# Recognition of a CBS domain protein by a minibinder

The target is a CBS domain-containing protein from the TACK group of archaea, and the chain shown may be only one domain of it.

Target sequence: MLRIIDIAVREVKTIEEEETVMKAADIMSQYNIGCLVVTKDGKPTGIITERDLLKRVIVPCLDPRTTKVSKVMSKPLIYGDPDMDLVYAAKFMINHNIKRLPIIDNGKLVGIVTFTDILRTLPEVVKNLEDLLVIGKLHPRFKKLLRR

The starting design, a minibinder of 74 residues: MDEPILLTADSLAIILFLLQNDPDVDPLPVEVVDEGPDSIAVRIHQDDGSSVLLATDQATDDLRAVVERYERRQ

The site is largely helical. The target's Ile94, Phe115, Leu119, Val125 and Leu129 form a nonpolar surface for the binder's first helix, bordered by polar residues such as Lys99, Glu124 and Asn128. Alongside, the target's stretch from Lys137 to Leu145 meets binder loops and strands. No experiment stands behind the structures or binding outcomes described here; all are predictions.

Each mutant is made from the current lead, initially the starting design, and compared with it.

## 1. Gln46Trp

Swapping in Gln46Trp is predicted to leave an about equally good binder. Gln46, on the binder's second strand, hydrogen-bonds to the target's backbone at Lys137 and His139. Tryptophan gives up those bonds and lies against the target's His139 and Phe142, so aromatic packing may offset the loss. The lead is unchanged.

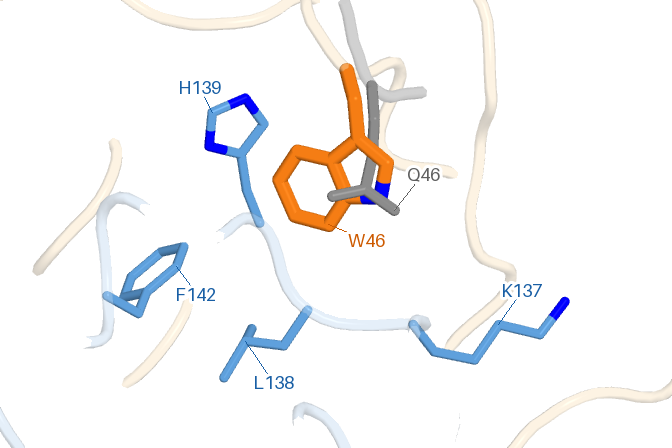
Gln46Trp beside the target's Lys137, Leu138, His139 and Phe142, with the old side chain in gray, the new one in orange and target residues in blue. Throughout, dashed lines are the polar contacts of just the one model drawn; the text counts only contacts that most of the models share.

## 2. Ile15Leu

Ile15Leu registers as probably neutral for predicted affinity. Both isomers reach from the binder's first helix to the target's Leu129, which suggests that this contact tolerates a shift in branching. Ile15 stays.

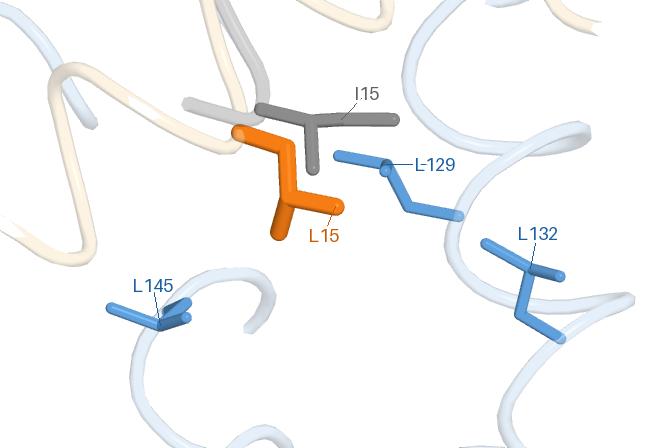
Ile15Leu with the target's Leu129, Leu132 and Leu145.

## 3. Leu19Pro

The model suggests that Leu19Pro leaves affinity about where it was. Proline keeps leucine's contact with the target's Phe142, and the binder's Leu18 gains one with the target's Leu129. Proline usually disrupts helices, but may cost less here because the first helix is ending. It is not adopted.

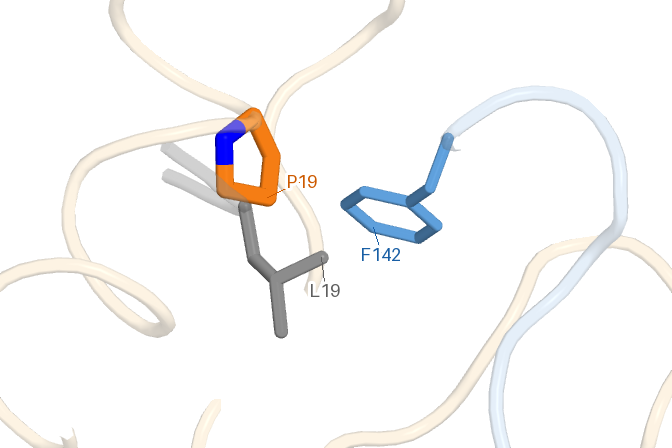
Leu19Pro with the target's Phe142.

## 4. Ser11Thr/Phe17Tyr/Asp26Glu/Gln46Tyr

The Ser11Thr/Phe17Tyr/Asp26Glu/Gln46Tyr mutant is predicted to bind worse and is set aside. It yields no reliable binding mode, so only the old contacts are known. The binder's Ser11 and Gln46 make hydrogen bonds, Asp26 only grazes the target, and Phe17 nestles among the target's Ile94, Asn97, Lys99 and Phe115. An added hydroxyl might crowd that pocket, but no single mutation can be blamed.

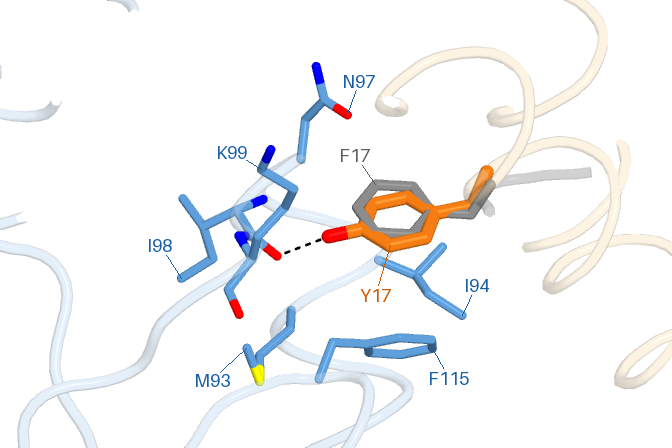
Phe17Tyr among the target's Met93, Ile94, Asn97, Ile98, Lys99 and Phe115.

## 5. Leu7Asp/Ile14Lys/Leu18Ile/Asp62Asn

On this prediction, Leu7Asp/Ile14Lys/Leu18Ile/Asp62Asn would weaken binding. No dependable complex emerges, and the lead stands. The binder's Ile14 normally rests on the target's Phe115, Leu119 and Val125, where a lysine charge would be costly to bury. That is a plausible cause, although the binder also changes at Leu7 and Leu18, both in contact, and at the peripheral Asp62.

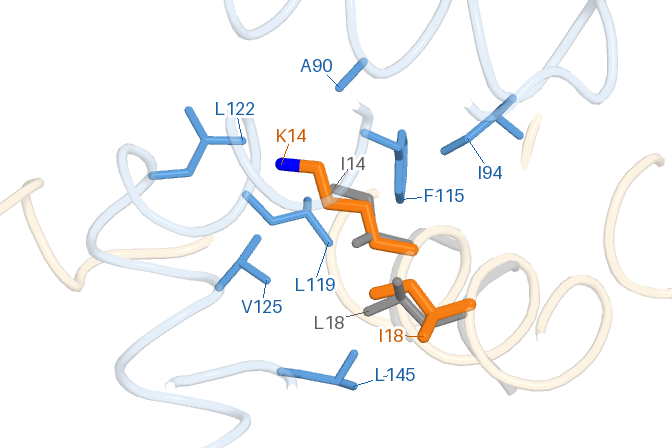
Leu18Ile and Ile14Lys laid onto the earlier design's pose, near the target's Phe115, Leu119, Val125 and Leu145.

## 6. Leu19Ala

For Leu19Ala, the expectation is little change in binding. Alanine only brushes the target's Arg141 and Phe142, while the binder's Tyr70 gains a hydrogen bond to the target's Asn97. Together with the proline result, this suggests that position 19 needs little bulk in this design. Leucine remains.

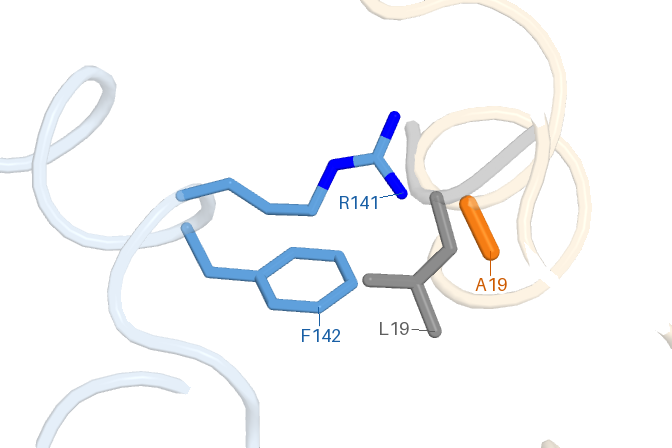
Leu19Ala with the target's Arg141 and Phe142.

## 7. Asp24Glu

Introducing Asp24Glu should, by the model, leave the binder about as good as before. In the loop after the first helix, either acid forms a salt bridge with the target's Lys144, and glutamate also lies against it. The flexible lysine apparently accommodates both lengths. Asp24 is kept.

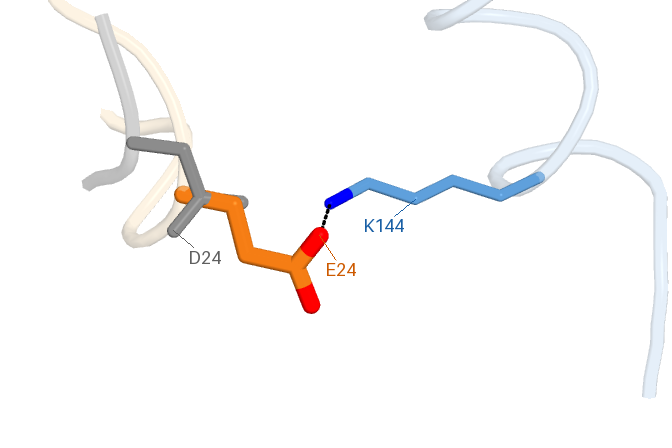
Asp24Glu with the target's Lys144.

## 8. Asp22Pro

Asp22Pro signals a large gain in predicted affinity. This loop residue trades its salt bridge with the target's Lys144 for packing against Phe142. In the binder's first helix, Ser11 gains a hydrogen bond to the target's Glu124, and Ile15 reaches the target's Asn128 and Leu132, although the binder's Asn21 and Val52 lose contacts.

Proline may stiffen the loop while offering a nonpolar ring to the aromatic one, and the binder's Asp24 is still available to pair with the lysine. This mutant becomes the current lead.

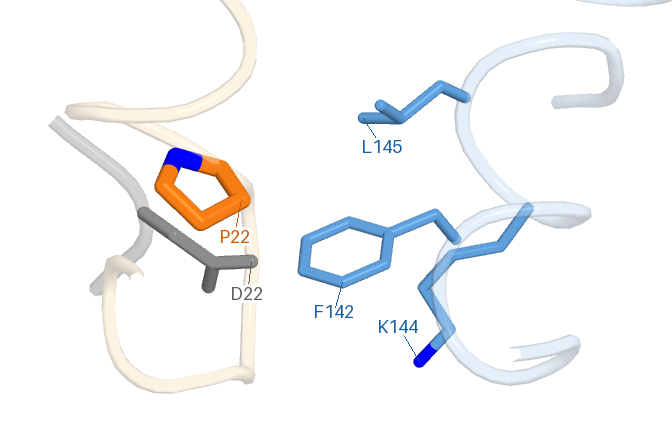
Asp22Pro with the target's Phe142, Lys144 and Leu145.

## 9. Gln46Trp

The model suggests that Gln46Trp, now alongside Pro22, leaves affinity far lower than before. It removes the glutamine's hydrogen bonds to the target's backbone at Lys137 and His139, and no convincing complex is found. Since the same mutation was neutral earlier, its effect depends on context: the lead may now have less freedom to adjust around a bulky ring. Gln46 is retained.

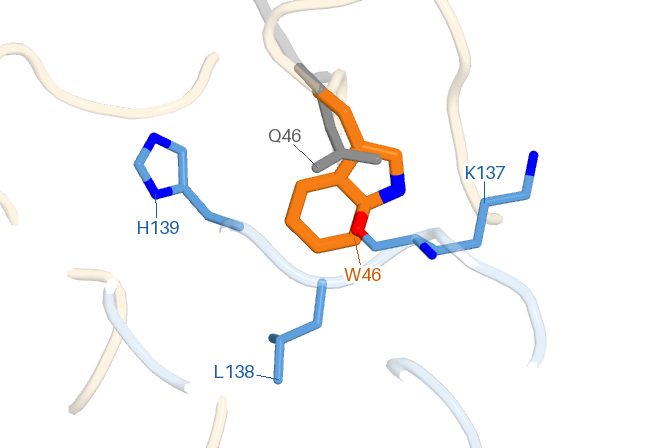
Gln46Trp with the target's Lys137, Leu138 and His139.

## 10. Leu7Ile/Ala13Val/Pro22Leu/Leu28Glu

The Leu7Ile/Ala13Val/Pro22Leu/Leu28Glu mutant is expected to bind far worse, and no trustworthy pose is obtained. In the lead, the binder's Pro22 and Leu28 both touch the target's Phe142. Losing the ring and introducing a charge could spoil that patch, but these effects cannot be separated from the changes at binder positions 7 and 13. None is carried forward.

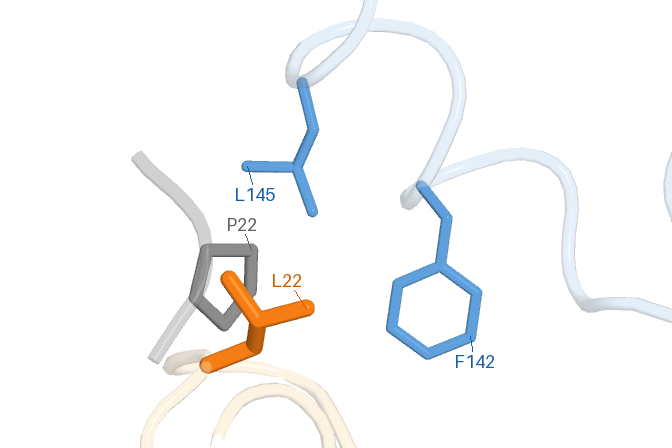
Pro22Leu with the target's Phe142 and Leu145.

## 11. Leu18Gln

By this calculation, Leu18Gln would make binding stronger. Glutamine preserves this helix position's packing against the target's Phe115, Leu119 and Leu145 and adds a hydrogen bond to Thr116. The binder's Thr8, Ile14 and Ile15 also gain packing. The position seems to lie at the rim of the nonpolar surface, where methylenes can pack while an amide finds a polar partner. Gln18 joins the current lead.

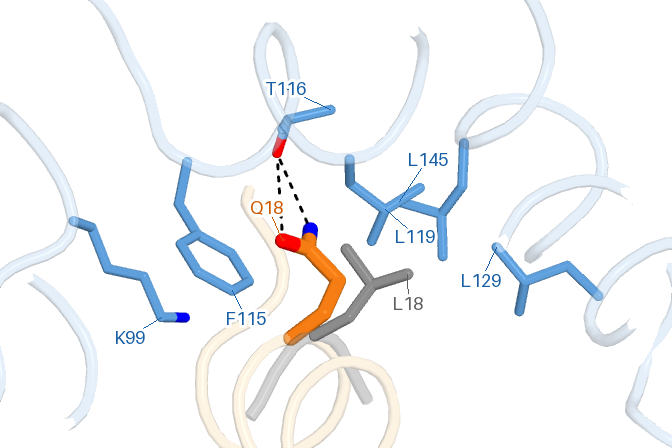
Leu18Gln among the target's Lys99, Phe115, Thr116, Leu119, Leu129 and Leu145.

## 12. Gln46Glu

For Gln46Glu, the forecast is much worse binding. Glutamate touches the target's His139 but loses the hydrogen bonds to the backbone at Lys137 and His139, and the binder's Ile15 and Val52 shed contacts too. Although similar in shape to glutamine, it carries a charge and cannot donate a hydrogen bond, which probably suits this backbone poorly. The lead keeps Gln46.

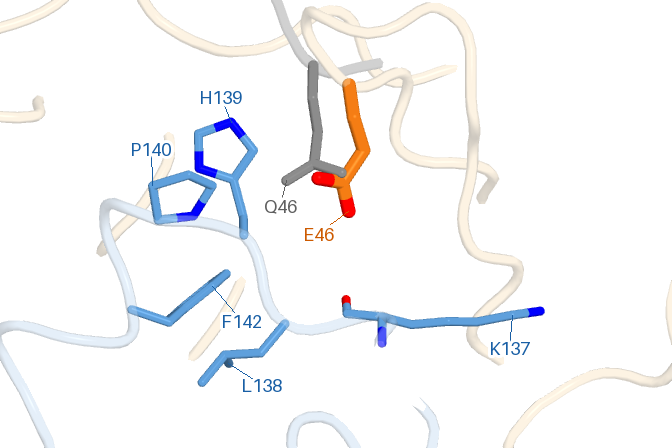
Gln46Glu with the target's Lys137, Leu138, His139, Pro140 and Phe142.

## 13. Ala13Leu/Pro23Asp/Val25Gly/Asp47Pro

Swapping in Ala13Leu/Pro23Asp/Val25Gly/Asp47Pro is predicted to give a stronger binder. Leu13, in the first helix, packs against the target's Ile94, which alanine hardly reached. In the following loop, Asp23 turns a marginal contact into a salt bridge with the target's Lys99 and a hydrogen bond to Thr116. Gly25 gives up valine's packing on the target's Arg141, while the binder's Asp26 gains a backbone hydrogen bond to that arginine. Pro47 exchanges a salt bridge with Arg141 for packing on the target's His139.

The binder's Gln18 loses its contacts with the target's Thr116 and Phe115 and now bonds to Lys99, and Ser11 loses its bond to the target's Glu124. Credit cannot be divided among the mutations, and all four enter the current lead.

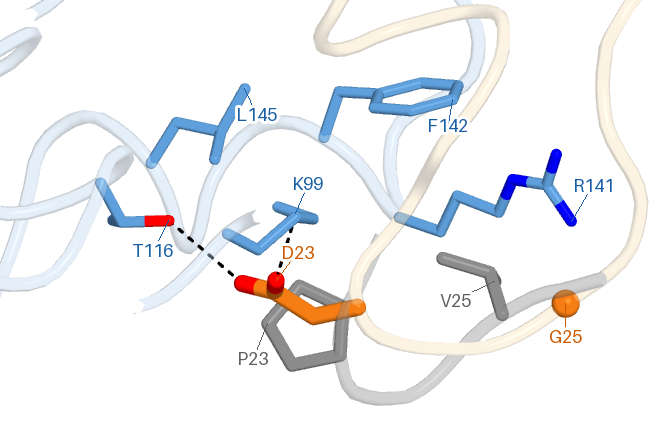
Pro23Asp and Val25Gly with the target's Lys99, Thr116, Arg141, Phe142 and Leu145.

## 14. Ser11Ile

Ser11Ile points to a loss of predicted affinity. Isoleucine packs against the target's Glu124, Val125 and Asn128 but cannot keep serine's hydrogen bond to Asn128. The binder's Thr8 also loses its hold on the target's Glu124. A small hydroxyl appears to suit this polar edge better than nonpolar bulk, and Ser11 stays.

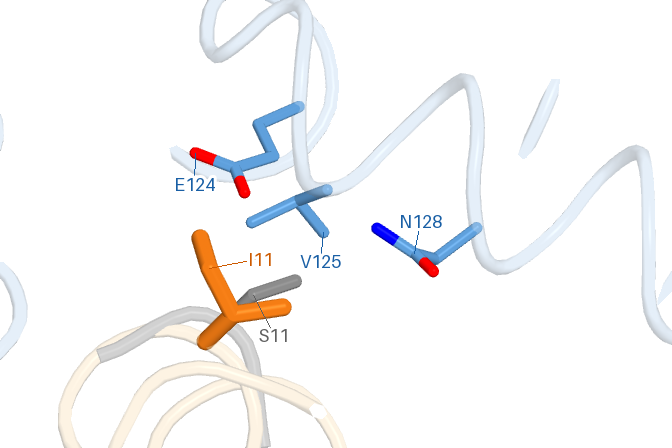
Ser11Ile with the target's Glu124, Val125 and Asn128.

## 15. Thr8Ser

The model suggests that Thr8Ser leaves affinity essentially unchanged. Just before the first helix, serine keeps threonine's hydrogen bond to the target's Glu124 while losing its packing there, so the methyl group seems dispensable. The lead retains Thr8.

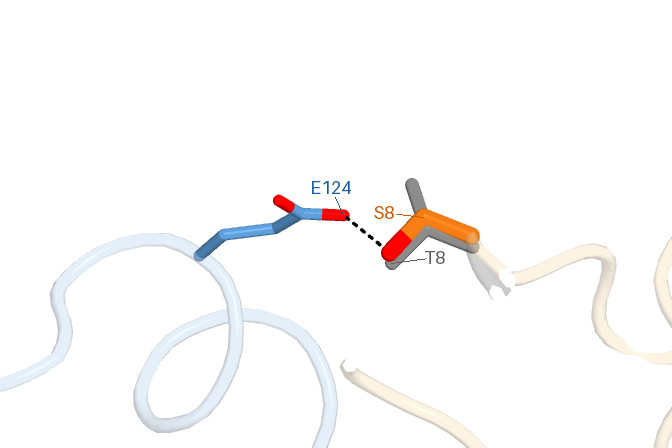
Thr8Ser with the target's Glu124.

## 16. Leu7Met/Gln18Trp/Leu19Phe/Pro22Asp

The Leu7Met/Gln18Trp/Leu19Phe/Pro22Asp mutant is predicted to bind far worse. The binder's Met7 and Phe19 keep their predecessors' partners, while Trp18 adds packing on the target's Phe115 but loses the hydrogen bond to Lys99. Asp22 abandons the target's Phe142 for Lys144, and the contacts that the binder's Ile15 gained with Pro22 disappear. Reversing that earlier gain is a likely contributor, though it is not isolated here. The mutant is dropped.

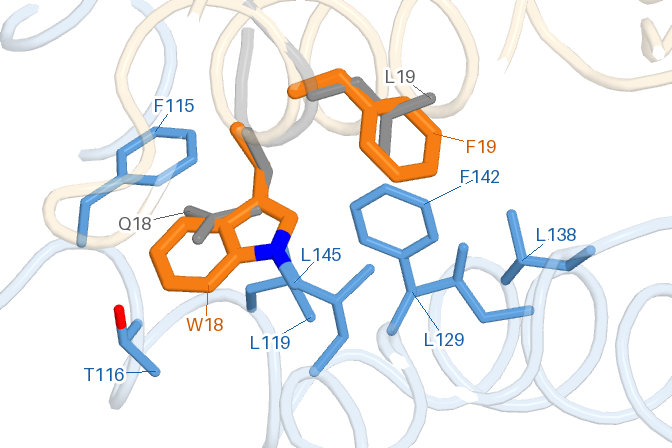
Gln18Trp and Leu19Phe near the target's Phe115, Leu119, Leu138, Phe142 and Leu145.

## 17. Ile5Val

On this prediction, Ile5Val would make little difference to binding. Near the binder's amino terminus, the shorter side chain still reaches the target's Leu132. Contacts gained around binder positions 47 to 52 may balance those lost by Ile15 and Leu19. The lead is unchanged.

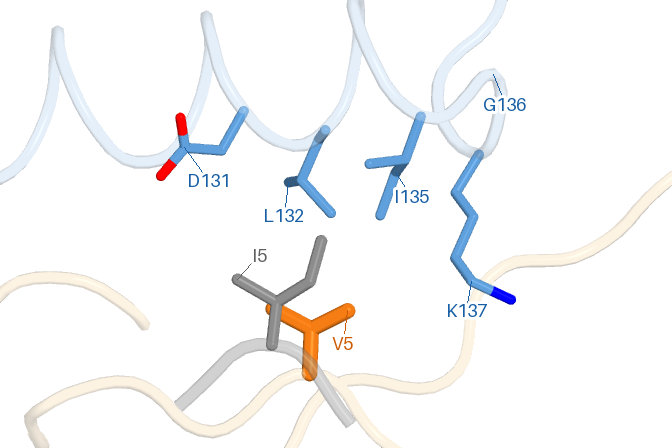
Ile5Val with the target's Asp131, Leu132, Ile135, Gly136 and Lys137.

## The resulting design

The best design is mutant 13, which carries Ala13Leu/Leu18Gln/Asp22Pro/Pro23Asp/Val25Gly/Asp47Pro. It is predicted to bind far better than the starting design, and its interface is modelled with confidence.

Final sequence: MDEPILLTADSLLIILFQLQNPDDGDPLPVEVVDEGPDSIAVRIHQPDGSSVLLATDQATDDLRAVVERYERRQ

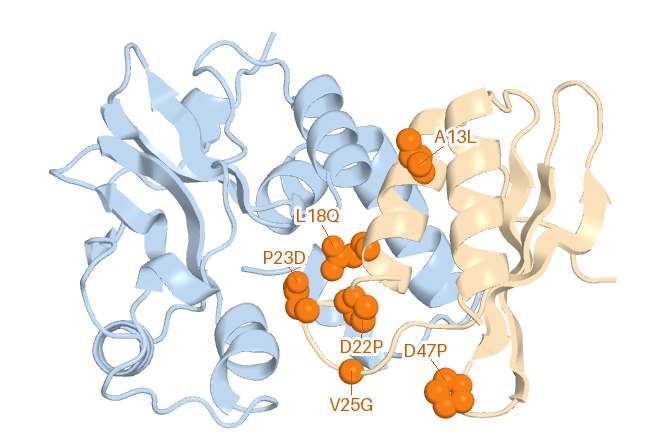
The whole final complex, with the target in pale blue, the binder in pale orange and side chains that differ from the start as orange spheres.

## What the target wants

The predictions favor a helix with a nonpolar face and polar edges. The binder's Leu13, Ile14, Ile15 and Phe17 cover the target's Ile94, Phe115, Leu119, Val125 and Leu132, although only position 15 was varied alone. At the edges, the models favor hydroxyls at binder positions 8 and 11, facing the target's Glu124 and Asn128, and a glutamine at 18 that both packs and hydrogen-bonds.

Beyond the helix, the clearest preferences are for proline at binder position 22, against the target's Phe142, and glutamine at 46, bonded to the target's backbone. Acids at binder positions 23 and 24 complement the target's Lys99 and Lys144. Positions 5, 8, 15 and 24 accept conservative changes, and 19 tolerates smaller residues in the starting design.

The predictions argue against nonpolar bulk at binder position 11, aspartate at 22, and glutamate or, once Pro22 is present, tryptophan at 46. Charges at 14 and 28 are also suspect, though that evidence comes only from combined mutations.